The surface covered by the nanobody was a largely hydrophobic stretch of β-strands, bordered by a more polar loop. It belonged to an organic solvent tolerance-like N-terminal domain-containing protein from Entotheonella. All structures and outcomes described here were computer predictions, and none was measured.

Target sequence: MTFDRQTQTFLFQERVRVRRCDMTILCDRLRVFNDSAGQHVERLLFTGNVRMEQGARRVTAERAEYFDAEQKLILTGNPKAWDIEEQNELTGEEIVVFLEEDKMFVKQAHVRFHPRQQPSESP

Starting nanobody, numbered sequentially along the chain: QVQLVETGGGLVQAGGSLRLSCAASGSTSSLYATGWFRQAPGKEREFVATIYRFFDITYYADSVKGRFTISRDNGKNMVYLQMHSLKPEDTAIYYCAAATRVAGGLAEEYDYWGQGTQVTVSS

Structure prediction before any mutation:
Amino acid sequence: MTFDRQTQTFLFQERVRVRRCDMTILCDRLRVFNDSAGQHVERLLFTGNVRMEQGARRVTAERAEYFDAEQKLILTGNPKAWDIEEQNELTGEEIVVFLEEDKMFVKQAHVRFHPRQQPSESP
Amino acid sequence: QVQLVETGGGLVQAGGSLRLSCAASGSTSSLYATGWFRQAPGKEREFVATIYRFFDITYYADSVKGRFTISRDNGKNMVYLQMHSLKPEDTAIYYCAAATRVAGGLAEEYDYWGQGTQVTVSS
């Protein structure tokens, strides 16, 4: 972990894991942006192999950005979402998660039906 | 005006486990990070682990990664250090420390300190 006082940022690297309630986020790098006094987090930036798990919900992306004022997480860079009990995959330009409302929105959404929905041998 | 009290130290055989607790009281709502440092005889105080208020992010010294887990009890102002696979090299006085601003692995970054609790690991 390194700290840059000029930008008021922390950098965490290698197998980053964070948790909030029932949500876990994994990534390669986490950058933390604080207020000018260094007392409160304003923004988090997750980069590299981002994976979010919340209950049965799974989301992967190249990047995720957390905004404290809005309590939201925005995932970008080929974002994909699915429920582990379902075979359909939702993709789009970005996925927005509102953490206090537990709601997810997908910009320019596309649904992909996966032909192999079962662990069985069919086709 | 934060007071920190450590408990849970003691004598344990190598390979054993121990859990340290840090109770915080006073103006704890201003805390940014709470963590653990240790000092072995004849050595400088060394960083062990810290937990941040934002997303309960954790940061560990390389020497304890995979063996120690820092955690927080939300609402009780308690921070725990669960230690597994203890080695004689882990023998030290363990100090709870807390910061009101951005803090990493440098002792100078922490504003409040407990009195320490002794951990002794026999071979």

Initially, the binder's CDR2 lay across the strands, while Tyr32 of CDR1 and Arg101 and Val102 of CDR3 met the target loop around Gly38 and Gln39. Each step was compared with the parent, the best design up to that point.

The first step put leucine in place of both Phe54 and Phe55, and ranked worse. In the parent, Phe54 rested on the target's Val32, Val41 and Leu44. Phe55 filled a patch including Val18, Arg20, Leu44 and Tyr66, and its backbone hydrogen-bonded to that of Arg19. The variant could not be placed reliably. Leucine kept the hydrophobic character but may have covered too little surface at one or both positions.

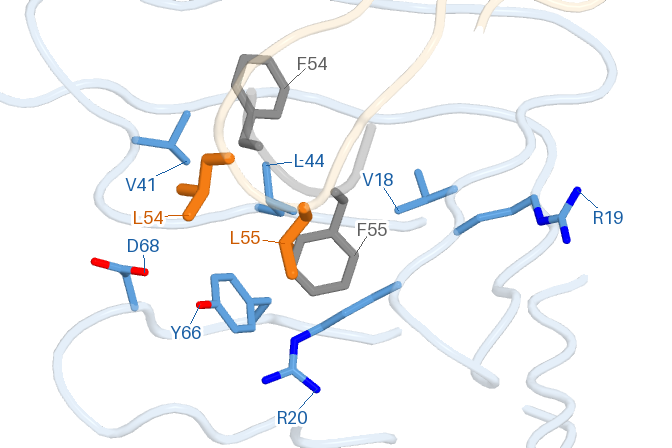
Leucine in place of Phe54 and Phe55 near target Val18, Val41, Leu44 and Tyr66, with old side chains gray, new ones orange and target residues blue. Throughout, dashed lines are the polar contacts of just the one model drawn; the text goes by what most predictions agree on, which may be fewer bonds.

With arginine in place of Tyr52 and glycine in place of Arg101, predicted binding was reduced. Tyr52 had leaned on the target's Phe10, and Arg101 had hydrogen-bonded to the backbone of target Ala37. No dependable complex emerged. Removing Arg101 should have eased repulsion from the target's Arg5, but losing its bond or bringing a charge beside Phe10 may have cost more.

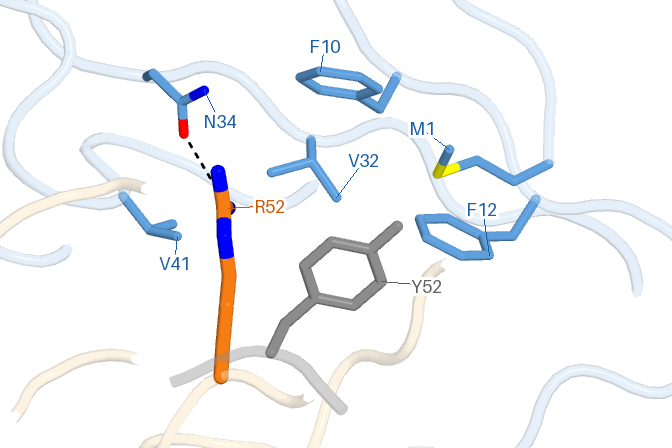
Arginine in place of Tyr52, with target Phe10, Phe12 and Val32.

Histidine in place of Phe54, made alone, scored below the parent. The binding mode became uncertain, suggesting that a polar ring was a poor partner for the target's Val32, Val41 and Leu44.

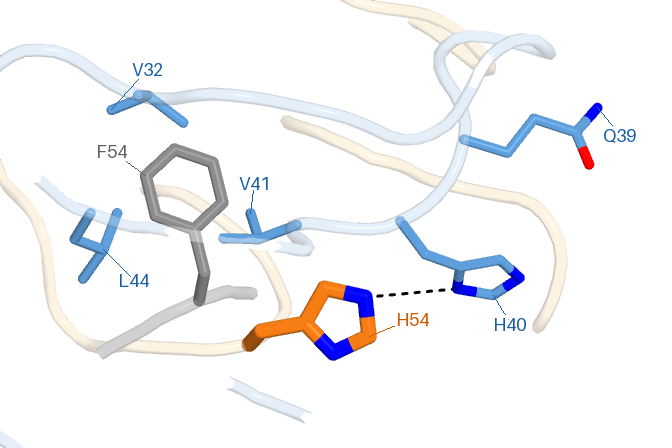
Histidine in place of Phe54, with target Val32, Val41 and Leu44.

The next step combined isoleucine in place of Thr100 with alanine in place of Val102, and ranked better. Ile100 only grazed the target's Gly38 and Gln39. Ala102 gave up valine's packing against Asn34 and Gly38, yet kept Phe3, Phe10 and the backbone hydrogen bond to Gly38. These contacts did not explain the gain, and neither swap could be credited alone. Both were carried forward.

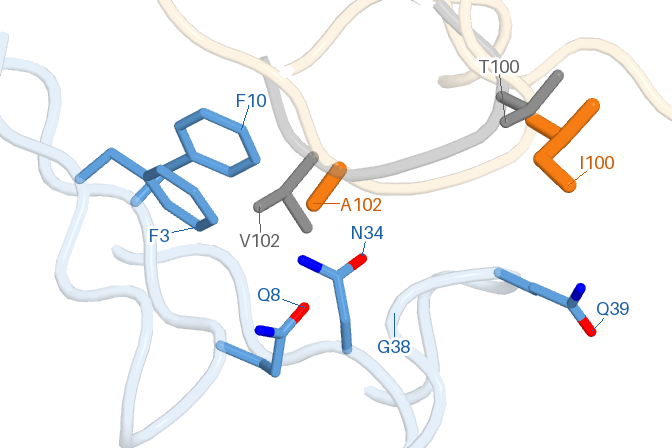
Isoleucine in place of Thr100 and alanine in place of Val102, with target Phe3, Phe10, Gly38 and Gln39.

Glutamine in place of Ala102 gave a lower predicted affinity. The longer side chain kept the existing contacts and added hydrogen bonds to the target's Gln8 and Asn34. Those bonds may not have repaid the cost of stripping water from an amide beside Phe3 and Phe10.

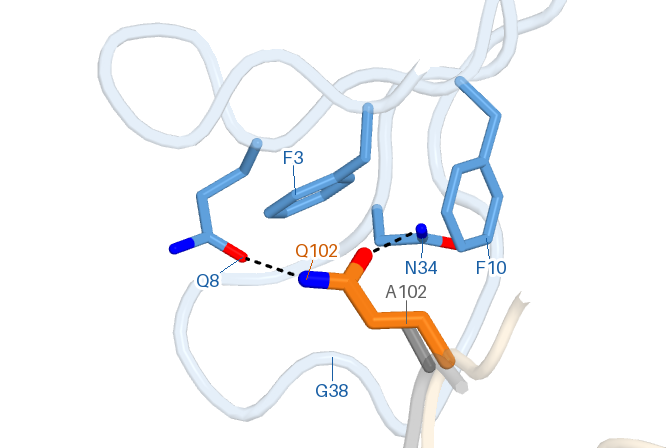
Glutamine in place of Ala102, with target Phe3, Gln8, Phe10 and Asn34.

A variant with asparagine in place of Phe55 and serine in place of Ile100 ranked far worse. It had no reliable pose. Since Ile100 had hardly met the target, the likelier cause was the small polar group at position 55, where a ring had covered target Val18, Met23, Leu44 and Tyr66.

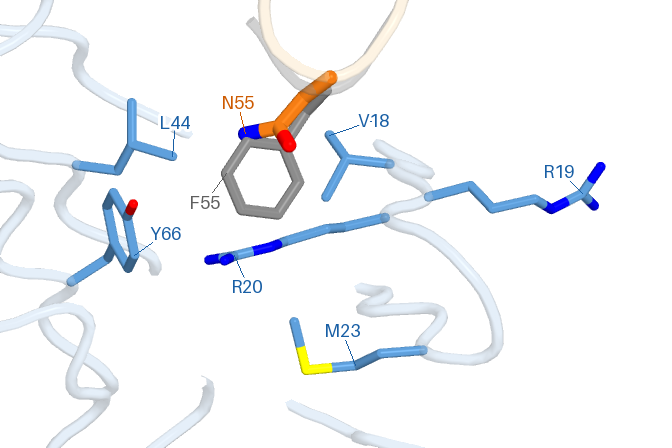
Asparagine in place of Phe55, laid onto the parent's pose, with target Val18, Met23, Leu44 and Tyr66.

Predicted binding was greatly reduced by aspartate in place of Tyr32 together with glycine in place of Ile57. Tyr32 had packed against the target's Phe10, Gln39 and Val41 and hydrogen-bonded to Asn34, while Ile57 had covered Phe12 and Val18. The model found no convincing arrangement, plausibly because both swaps removed nonpolar surface.

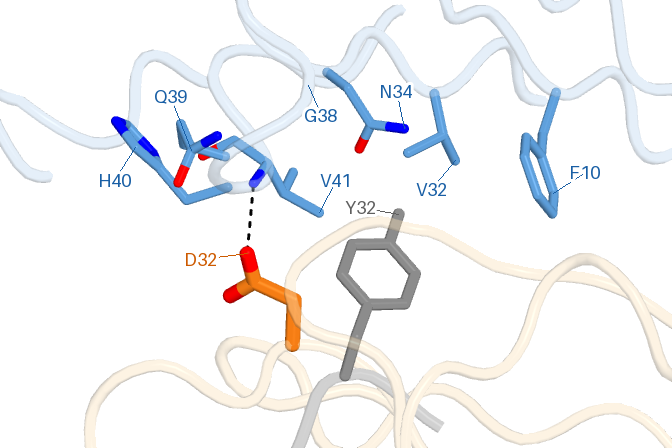
Aspartate in place of Tyr32, with target Phe10, Asn34, Gln39 and Val41.

Tryptophan in place of Tyr32, paired with leucine in place of Phe55, scored far below the parent. Its position on the target was unresolved. Although both residues remained hydrophobic, the indole may have fitted poorly beside target Asn34, and leucine may have underfilled the patch by Tyr66.

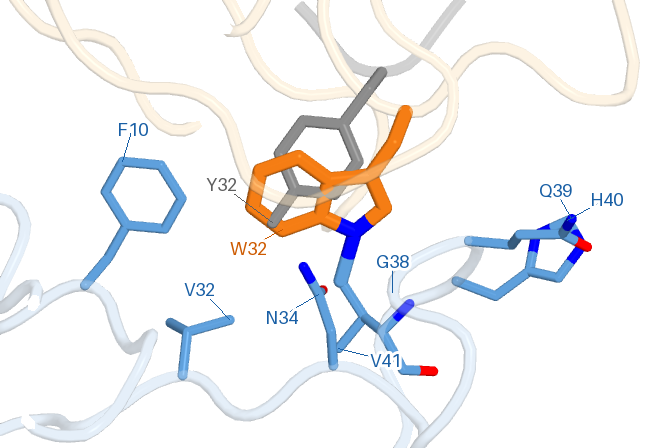
Tryptophan in place of Tyr32, with target Phe10, Asn34 and Val41.

With tryptophan in place of Phe55 and tyrosine in place of Ala102, predicted binding was essentially unchanged. Trp55 occupied the same patch and reached the target's Ile25 and Leu99. Tyr102 kept the backbone bond to Gly38, touched Arg5 and hydrogen-bonded to the backbone of Thr9. Both sites thus accommodated large rings, although opposing effects could have cancelled. The parent was retained.

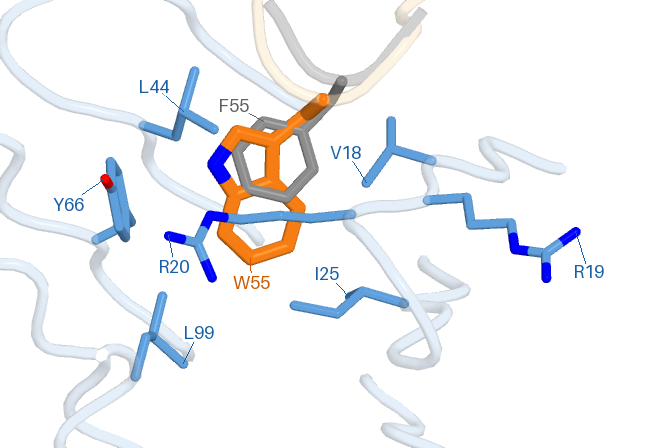
Tryptophan in place of Phe55, with target Val18, Ile25, Tyr66 and Leu99.

Tryptophan in place of Tyr52 raised the predicted affinity. Whereas tyrosine had met only the target's Phe10, the indole also spanned Met1, Phe12 and Val32, and this broader hydrophobic cover probably accounted for the gain. Neighbouring binder residues adjusted: Tyr32 exchanged Phe10 for His40, Phe54 left Val32, and Asp56 formed a salt bridge with target Arg19. This design became the parent.

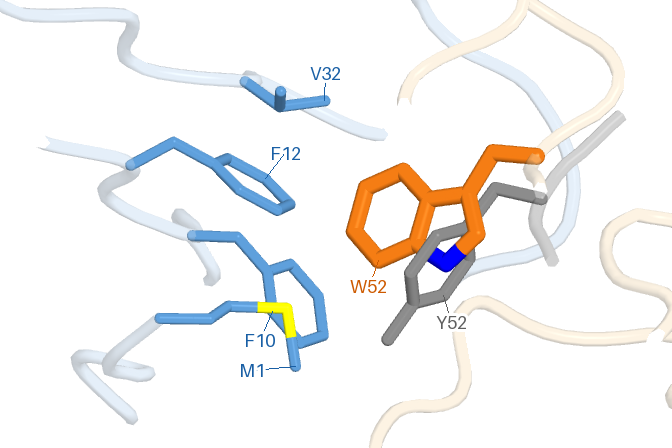
Tryptophan in place of Tyr52, with target Met1, Phe10, Phe12 and Val32.

Glutamate in place of Tyr32 and isoleucine in place of Trp52 together ranked far worse. No trustworthy pose remained. Isoleucine probably could not span the target's Phe10, Phe12 and Val32 as the indole had, and glutamate brought a charge to where a ring had rested on Val41.

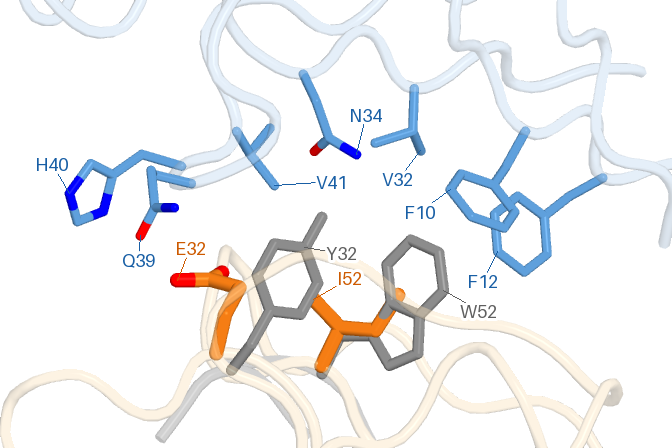
Glutamate in place of Tyr32 and isoleucine in place of Trp52, with target Phe10, Phe12, Asn34 and Val41.

Histidine in place of Phe54, now alongside Trp52, scored below the parent. It kept contact with the target's His40 but lost Val41, and the backbone bond between binder Phe55 and target Arg19 disappeared. As before, polarity seemed unwelcome here.

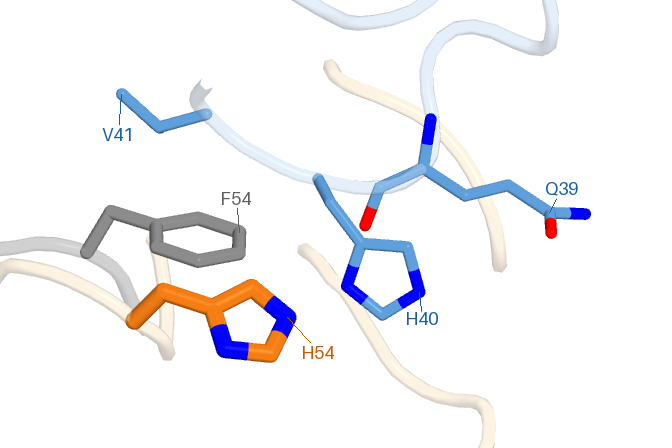
Histidine in place of Phe54, with target Gln39, His40 and Val41.

For alanine in place of Phe55 with asparagine in place of Ile57, predicted affinity was much lower. The complex could not be modelled with confidence. Together the swaps presumably left much of the hydrophobic face poorly covered, from target Phe12 and Leu30 across to Leu44 and Tyr66.

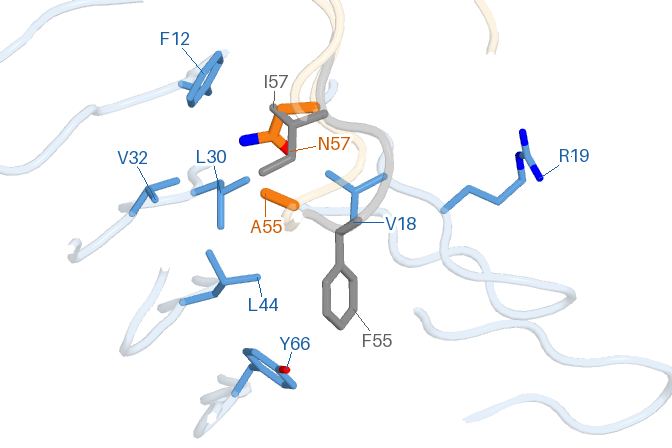
Alanine in place of Phe55 and asparagine in place of Ile57, laid onto the parent's pose, with target Phe12, Val18, Leu30 and Tyr66.

Tyrosine in place of Arg53 and valine in place of Phe54 greatly improved predicted binding. Arg53 had only brushed the target's His40, and Tyr53 made no lasting contact. Val54 kept Val41 but left His40, while binder Phe55 lost Met23 and Asp56 lost its salt bridge. The contacts therefore offered no explanation. Removing a charge or easing the fit of CDR2 might have helped, but the swaps were not separated. Both passed into the new parent.

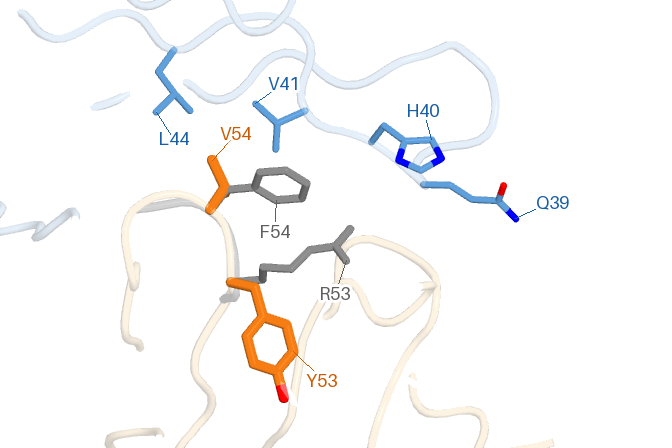
Tyrosine in place of Arg53 and valine in place of Phe54, with target His40, Val41 and Leu44.

Phenylalanine in place of Tyr32, combined with glycine in place of Arg101, ranked far worse. Phe32 preserved the packing but lacked the hydroxyl to bond with target Asn34. Gly101 lost the bond to the Ala37 backbone and only skimmed Gly38 and Gln39. Salt bridges appeared from binder Asp56 and Glu109 to target Arg19 and Arg5, respectively, but apparently could not make up for the weakened hold on the loop.

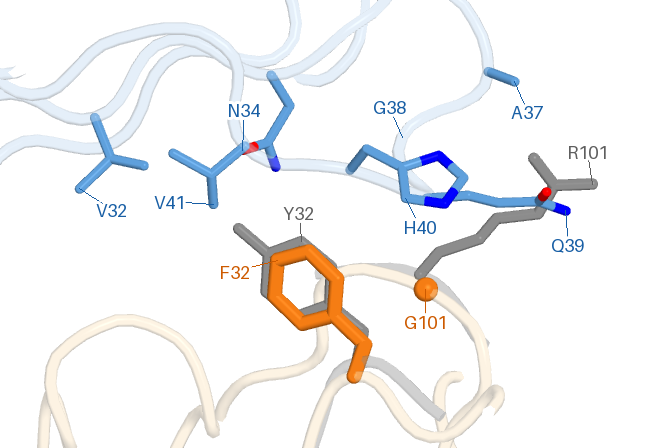
Phenylalanine in place of Tyr32 and glycine in place of Arg101, with target Asn34, Ala37, Gly38 and Gln39.

The best design overall carried Trp52, Tyr53, Val54, Ile100 and Ala102. It ranked far better than the starting nanobody, and its interface was predicted with confidence.

Its sequence was: QVQLVETGGGLVQAGGSLRLSCAASGSTSSLYATGWFRQAPGKEREFVATIWYVFDITYYADSVKGRFTISRDNGKNMVYLQMHSLKPEDTAIYYCAAAIRAAGGLAEEYDYWGQGTQVTVSS

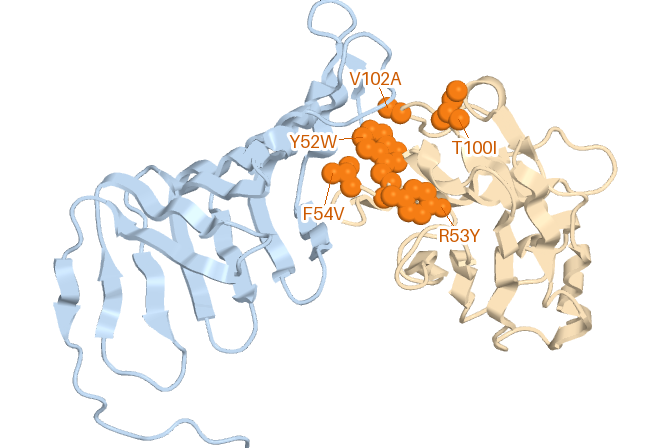
The whole final complex, with the target pale blue, the binder pale orange and side chains differing from the start as orange spheres.

Taken together, the predictions favored hydrophobic cover of the target's strands by CDR2. This meant tryptophan at binder position 52 over Phe10, Phe12 and Val32, an aromatic ring at 55 against Val18, Leu44 and Tyr66, and isoleucine at 57 over Phe12, Val18 and Leu30. Position 54 did best with valine against Val41, though only tested together with Tyr53. Along the target loop, the predictions favored keeping Tyr32 and Arg101 for their hydrogen bonds to Asn34 and Ala37, and alanine sufficed at 102, whose backbone bonded to Gly38. The support for positions 32, 55, 57 and 101 came entirely from paired swaps.

The changes to avoid were histidine at 54, glutamine at 102 and, less certainly, small or charged replacements for the rings at 32, 52 and 55. Additional hydrogen bonds or salt bridges did not by themselves signal better predicted binding.